Nanobody replacements against a bacterial histidine kinase

A histidine on one of the target's helices marks this site, with a phenylalanine beside it and a patch of leucines and acidic residues nearby. The target is a histidine kinase from Alphaproteobacteria, possibly a single domain of it, and the binder is a nanobody. All structures and binding outcomes here come from computer prediction, and none has been measured.

Target sequence: MIDWARIAELQQDIGAEDFAELTALFLEEVEGVLDTLSDTARPEALAEQFHFLKGSALNIGFRRLAELCALAEHVAISGQPCGAPIARLRKAYAESKALFLSSEGRRALAG

Starting nanobody: EVQLVESGGGVVQPGGSLRLSCVASRITYGLYQMAWYRQTPGNQRDWLATIIGDSKTAYADSVKGRFTVSRDNAKNTVYLQMNSLRPEDTALYYCRDWGDNYWGQGTLVTVSS

Modelled complex:
Amino acid sequence: MIDWARIAELQQDIGAEDFAELTALFLEEVEGVLDTLSDTARPEALAEQFHFLKGSALNIGFRRLAELCALAEHVAISGQPCGAPIARLRKAYAESKALFLSSEGRRALAG
Amino acid sequence: EVQLVESGGGVVQPGGSLRLSCVASRITYGLYQMAWYRQTPGNQRDWLATIIGDSKTAYADSVKGRFTVSRDNAKNTVYLQMNSLRPEDTALYYCRDWGDNYWGQGTLVTVSS
């Protein structure tokens, strides 16, 4: 679900003061894009959105979300319906965010 | 495969300004997640600034108010405007594509009197 080693690497890379700001920025962007996803959008536009989500997910360590974004990007490129991929992305994001913000998730970062 | 080339580095006096450019080639979806880093000898690369999506930006505290990141997708270019430069800003400056994890070769900035 979450790549805690990647999250720790990012925190070390940018420093504790900037880590909260940067992760908030990534979460805000991901949520904004997820809110606008429509299975009636052009395949090219969906592919761009899924590619963007994949990159953001990888940077904040949401490994499962990144995997689903890669699959969704392929579905969009092939011209196939994206309704189920979109639903899976939204669910995976909600689960990953909940785990990331939980006290168990925070302890894993500290440990 | 994406290639990133930084340019615009040089020698400036303290208080001076430079604008760095990072030109990307062979990109498919534009420059949605780009970052600037710098590296001094013997140290790891330090994150400086990030631009995500249309205009969302974040900056390291050491450069806030002095550096501005911007993007021109028509030119496949990300810029770093550096103002009020200090000797401690002397470093090799890199751009990084966070989406696909590519790095540029770096451009040298020297701030000296």

Numbering is sequential along each chain, with no antibody scheme. At the start, the binder's CDR1 lies against target His51 and Phe52, CDR2 covers target Leu22, Leu25 and Phe26, and CDR3 reaches target Phe26 and Asn59. Each round alters the template, meaning the best design so far, and is compared with it.

1. Problem: What is the net effect of A58M/D100Y on binding? Solution: A predicted net gain. In CDR2, Ala58 only grazes the target, whereas methionine packs against target Asp18, Glu21, Leu22 and Leu25. In CDR3, Tyr100 turns a marginal contact into hydrogen bonds with target His51, including its backbone, and packing on His51, Lys54, Gly55 and Leu58. Binder Tyr37 and Arg96 also engage target Asp13, although binder Tyr32 and Gln33 give up some contacts. Both larger side chains plausibly fill empty space, and both enter the template.

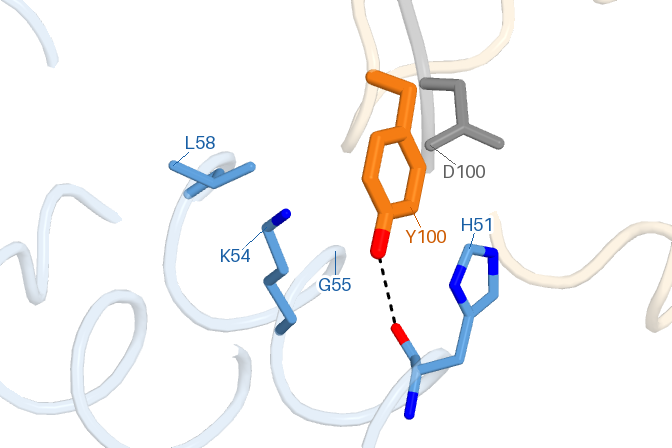
D100Y beside target His51, Lys54, Gly55 and Leu58, with the old side chain gray, the new one orange and target residues blue. These views use one predicted model apiece and draw its polar contacts as dashes; some don't hold up in repeat predictions, and the text doesn't count them.

2. Problem: Does binding get worse or better with Y32W/W98Y? Solution: Worse, the model predicts. Tryptophan at CDR1 position 32 rests on target Phe52 just as tyrosine does. In CDR3, Tyr98 keeps target Phe26 and Asn59 but loses the tryptophan's reach to Leu10, Ile14 and Leu22. That shrinks the hydrophobic contact, though either replacement could be responsible. The template stays.

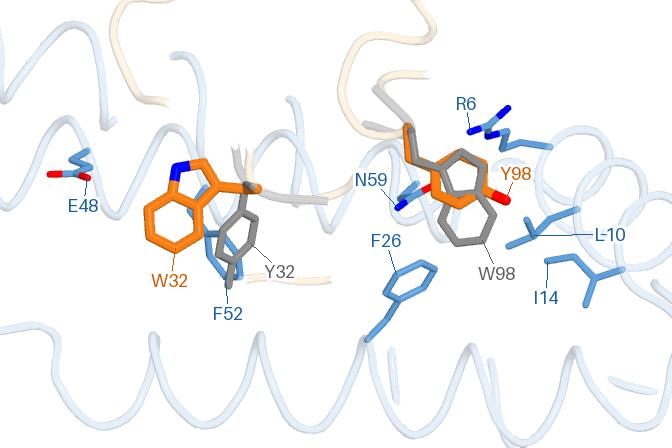
Y32W/W98Y among target residues including Leu10, Ile14, Phe26, Phe52 and Asn59.

3. Problem: Quick check on G30Y/Y100Q: gain, loss or wash? Solution: A predicted loss. Tyr30 in CDR1 merely brushes target Glu48, much as the glycine brushes Phe52. Gln100 hardly reaches target His51, giving up the tyrosine's hydrogen bonds and packing. Glutamine can form hydrogen bonds but has no broad ring to lay on the helix, which probably matters here. Neither is kept.

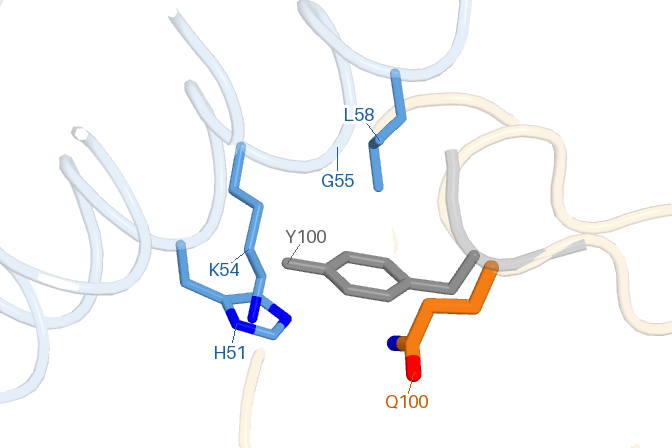
Y100Q beside target His51, Lys54, Gly55 and Leu58.

4. Problem: What is the net effect of T57A/W98L? Solution: A net gain in predicted binding. Ala57 in CDR2 drops threonine's faint touch on target Leu25. Leu98 holds target Phe26 and Asn59 while releasing Leu10, Ile14 and Leu22. Tyr98 loses those same contacts in round 2, so their loss alone does not explain that result. Binder Thr50 now packs on target Phe26 and binder Lys56 forms a salt bridge with target Glu28, while binder Tyr29 loses its hydrogen bond to target Glu73. A smaller side chain may let the surfaces settle differently, but the credit cannot be divided. Both join the template.

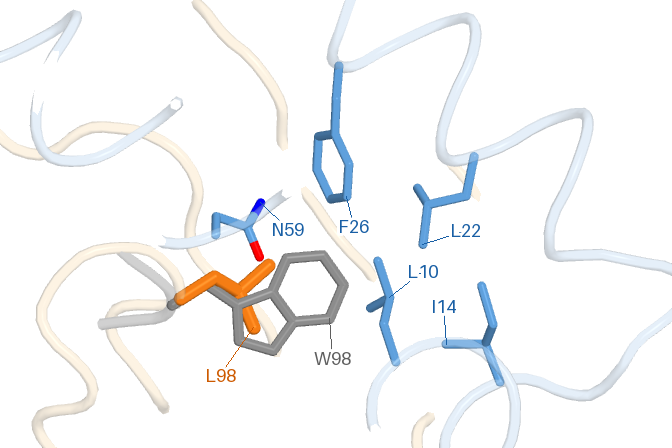
W98L with target Leu10, Ile14, Leu22, Phe26 and Asn59.

5. Problem: Can you tell me whether L98I/G99D makes binding worse or better? Solution: Far worse, by prediction. In the template's CDR3, Leu98 packs on target Phe26 and Asn59, and Gly99 skims target Gly55, Leu58 and Asn59. The variant cannot be placed reliably, so its contacts are unknown. Isoleucine branches close to the backbone, and aspartate adds bulk and charge, so either might disturb a close fit. The template stands.

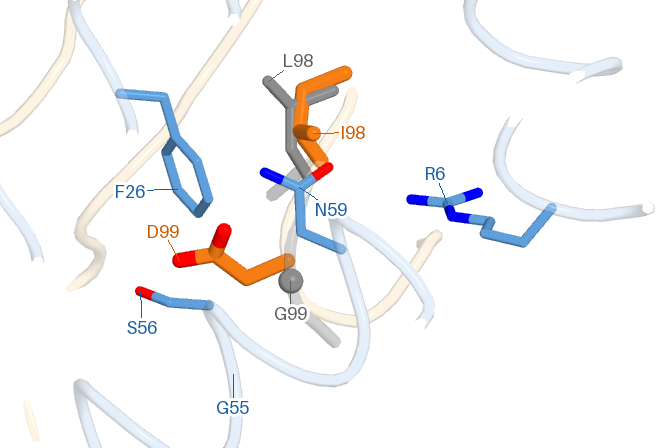
L98I/G99D near target Arg6, Phe26, Gly55, Ser56 and Asn59.

6. Problem: Is Y29H/Y100L a gain, a loss or a wash? Solution: A large predicted loss. Tyr29 in CDR1 spans target Ala47, Glu48 and His51, but the smaller histidine retains only His51. Leu100 just grazes target Leu58 and cannot make the tyrosine's side-chain hydrogen bonding. Weakening both aromatic contacts around target His51 together is a likely cause. Both are discarded.

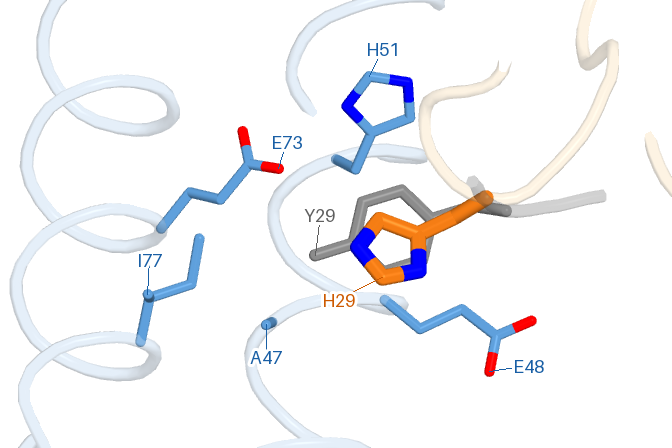
Y29H with target Ala47, Glu48, His51, Glu73 and Ile77.

7. Problem: What net effect does Q33R have? Solution: A large net loss in predicted binding. Gln33 in CDR1 packs on target Phe26 and Ser56 and hydrogen bonds to Ser56 and Asn59. With arginine, no dependable arrangement of the complex emerges. This central spot seems to suit a neutral amide, and a longer, charged side chain may not fit even on an acidic target. Gln33 stays.

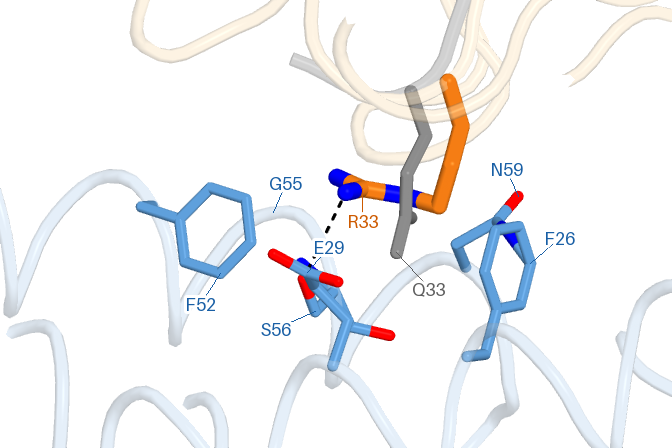
Q33R among target Phe26, Glu29, Phe52, Gly55, Ser56 and Asn59.

8. Problem: Does Y32F/G99I leave binding worse or better? Solution: Much worse, the model suggests. Beforehand, binder Tyr32 rests on target Phe52 and binder Gly99 lies close to the helix bearing target Gly55. Afterward the model cannot settle on a placement. Removing a hydroxyl is a small change, so crowding by the branched isoleucine is the likelier cause, though it is not tested alone. The template is unchanged.

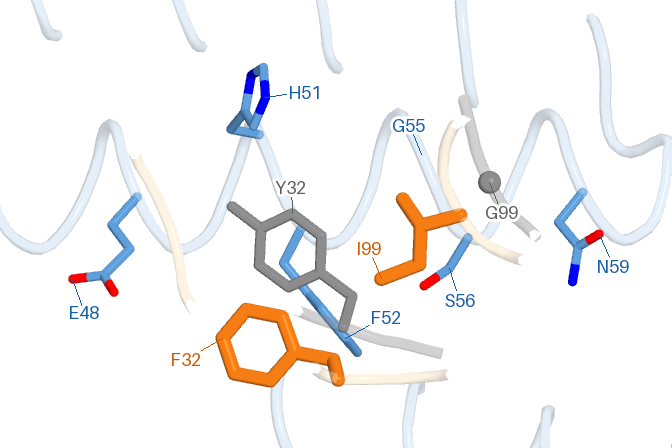
Y32F/G99I near target His51, Phe52, Gly55, Ser56 and Asn59.

9. Problem: Quick check on Y29W/Y32M: gain, loss or wash? Solution: Loss, as modelled. Trp29 packs on target Glu48 and His51 but lets go of Ala47, so the larger ring brings no wider coverage. Met32 still meets target Phe52, trading an aromatic partner for a flexible chain. Either could fit less snugly, and both tyrosines remain.

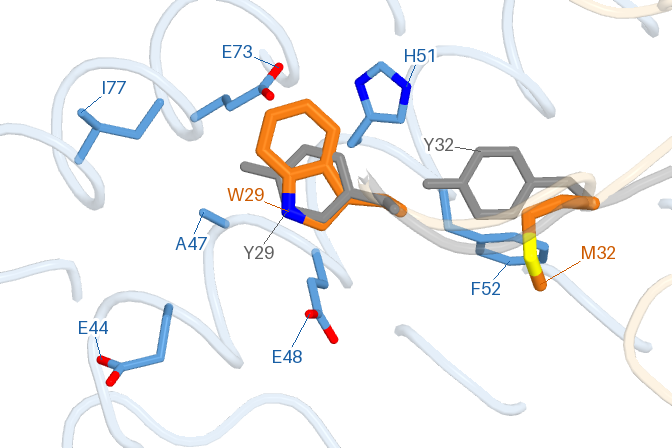
Y29W/Y32M with target residues including Ala47, Glu48, His51 and Phe52.

10. Problem: What is the net effect on binding of S55G? Solution: A computed net gain. Neither serine nor glycine at this CDR2 position makes lasting contact with the target. However, binder Gln33 and the backbone of binder Gly53 both gain hydrogen bonds to target Glu29. Glycine allows backbone angles that other residues disfavor, so it may help the loop turn toward that carboxylate. S55G enters the template.

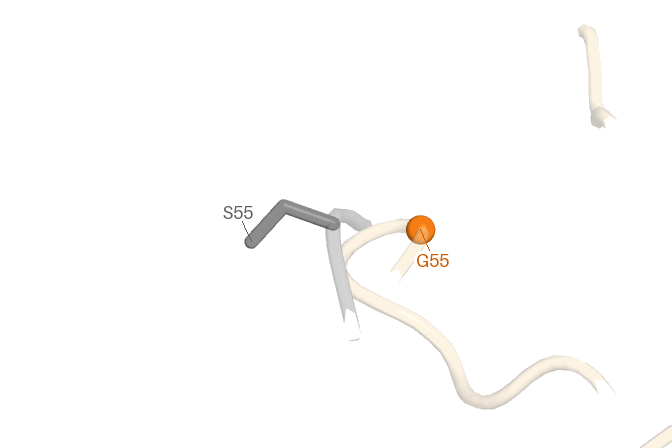
S55G, with no target residue close enough to be drawn.

11. Problem: Is binding worse or better with L31I/A57S? Solution: Most likely neither, by prediction. Position 31 in CDR1 and position 57 in CDR2 make no consistent contact with the target before or after. Mild replacements away from the contact surface would be expected to matter little. The template keeps Leu31 and Ala57.

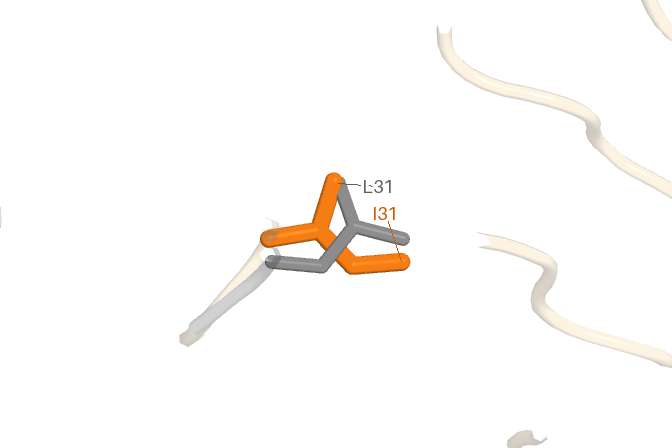
L31I, with no target residue near enough to be shown.

12. Problem: Gain, loss or wash for Y32F/M58Q? Solution: A predicted loss. Phe32 keeps target Phe52 and adds His51 and Gly55. Gln58 hydrogen bonds to target Asp18 and Glu21 and, like methionine, packs on Glu21 and Leu22, though no longer on Asp18. The contacts do not readily explain the decline. Exposed hydrogen bonds compete with water and may be a poor exchange for methionine's nonpolar surface. Neither replacement is adopted.

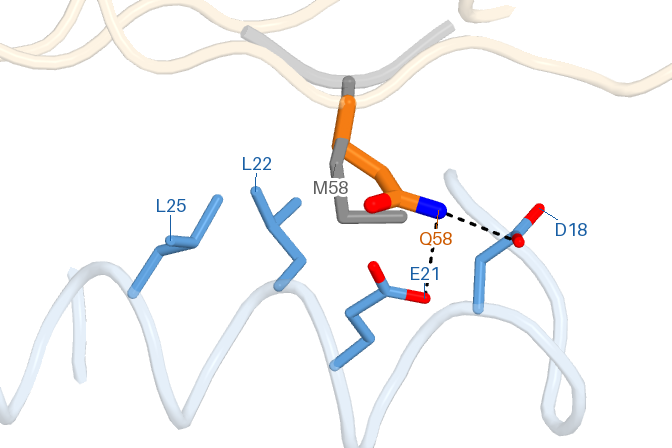
M58Q with target Asp18, Glu21, Leu22 and Leu25.

13. Problem: What is the net effect of G99E/Y100L? Solution: A large net loss is predicted. Glu99 presses on target Gly55, which glycine only skims, and Leu100 loses the tyrosine's whole hold on target His51, Lys54 and Gly55. Binder Tyr29 and Gln33 also shed contacts. The new side chain at 99 may push CDR3 away just as its aromatic anchor disappears. The template holds.

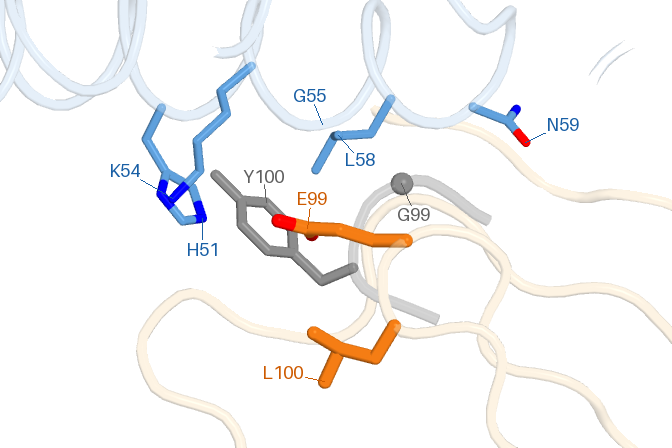
G99E/Y100L beside target His51, Lys54, Gly55, Leu58 and Asn59.

14. Problem: Can you tell me whether binding gets worse or better with G99F? Solution: Far worse, in the model. Phe99 goes beyond glycine's light touch to pack on target His51, Phe52 and Gly55. Yet binder Tyr100 loses its hydrogen bond to the target His51 backbone, binder Tyr29 leaves target Ala47, and binder Gln33 stops packing on target Ser56. This lone replacement suggests that bulk at 99 displaces its neighbors, in keeping with the aspartate, isoleucine and glutamate variants. Gly99 stays.

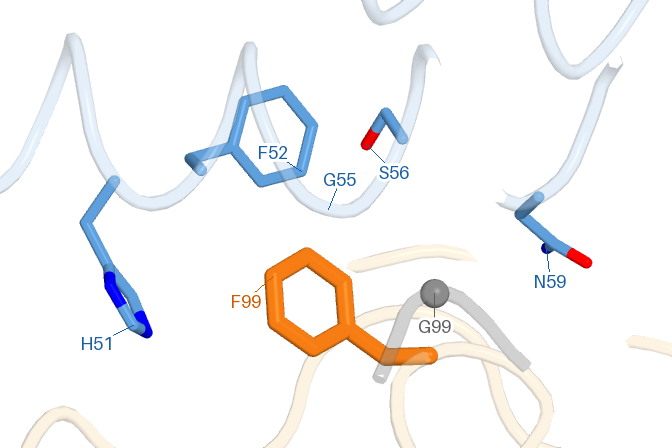
G99F with target His51, Phe52, Gly55, Ser56 and Asn59.

15. Problem: Quick check on Y32F/Y100G: gain, loss or wash? Solution: A large computed loss. Phe32 adds target Glu48 to its Phe52 contact, but Gly100, with no side chain, scarcely meets target His51. Binder Gln33 loses its hydrogen bond to target Glu29, and binder Asp54 comes near that like charge. Removing the ring at 100 probably lets the interface shift, though Phe32 may contribute. Both are dropped.

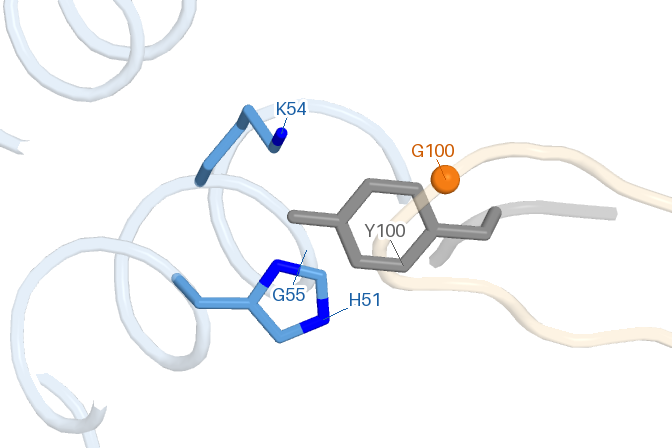
Y100G beside target His51, Lys54 and Gly55.

16. Problem: What net effect does Y32L/T50N have? Solution: A net loss in predicted binding. Leu32 preserves tyrosine's contact with target Phe52, without the ring. In CDR2, Thr50 packs on target Leu22 and Phe26, while Asn50 keeps only Leu22. A polar amide probably suits this hydrophobic patch less than threonine's methyl group, although the two replacements cannot be separated. The template stays.

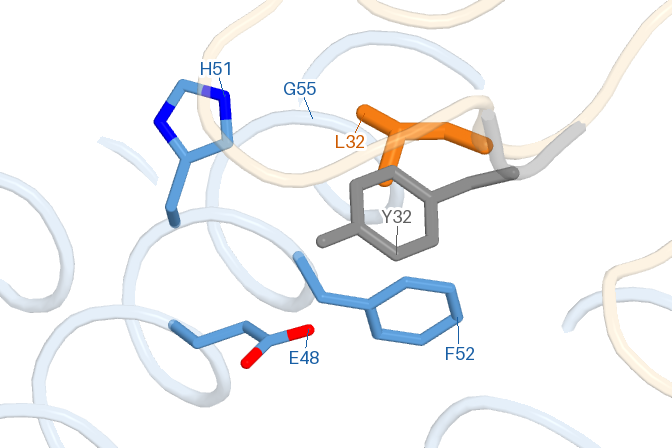
Y32L with target Glu48, His51, Phe52 and Gly55.

17. Problem: Does binding get worse or better with Y29F? Solution: Neither, as far as the prediction shows. Phe29 packs on target Ala47, Glu48 and His51 just as tyrosine does. The ring appears to do the work, which fits the template having already lost this tyrosine's hydrogen bond to target Glu73. Tyr29 is retained.

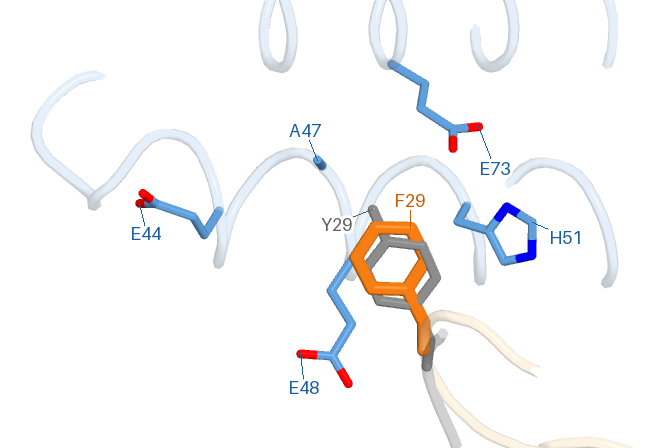
Y29F with target Glu44, Ala47, Glu48, His51 and Glu73.

The best design overall is the round 10 template, carrying S55G/T57A/A58M/W98L/D100Y. It is predicted to bind far better than the start, with a confidently modelled interface.

Final nanobody: EVQLVESGGGVVQPGGSLRLSCVASRITYGLYQMAWYRQTPGNQRDWLATIIGDGKAMYADSVKGRFTVSRDNAKNTVYLQMNSLRPEDTALYYCRDLGYNYWGQGTLVTVSS

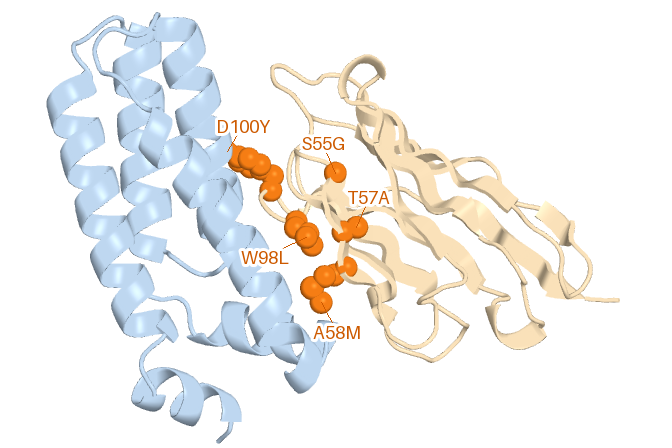
The final complex, with the target pale blue, the binder pale orange and side chains that differ from the start as orange spheres.

The predictions favor a binder that flanks target His51 with aromatic rings: tyrosine at 100 for packing and hydrogen bonds, and tyrosine or phenylalanine at 29. Binder Tyr32 is the preferred partner for target Phe52, though its alternatives are only tested in pairs. The target's Leu22, Leu25 and Phe26 patch suits the nonpolar surfaces of binder Thr50, Ile52, Met58 and Leu98. Among polar contacts, binder Gln33 links target Glu29, Ser56 and Asn59, while binder Tyr37 and Arg96 hold target Asp13. Glycine is favored at binder position 99, apparently for clearance, and at 55, apparently for loop shape.

The predictions argue against a side chain at binder position 99, arginine at 33 and loss of the ring at 100, and less firmly against polar amides at 50 and 58. On this target, added contacts seem to help only when the existing anchors stay in place.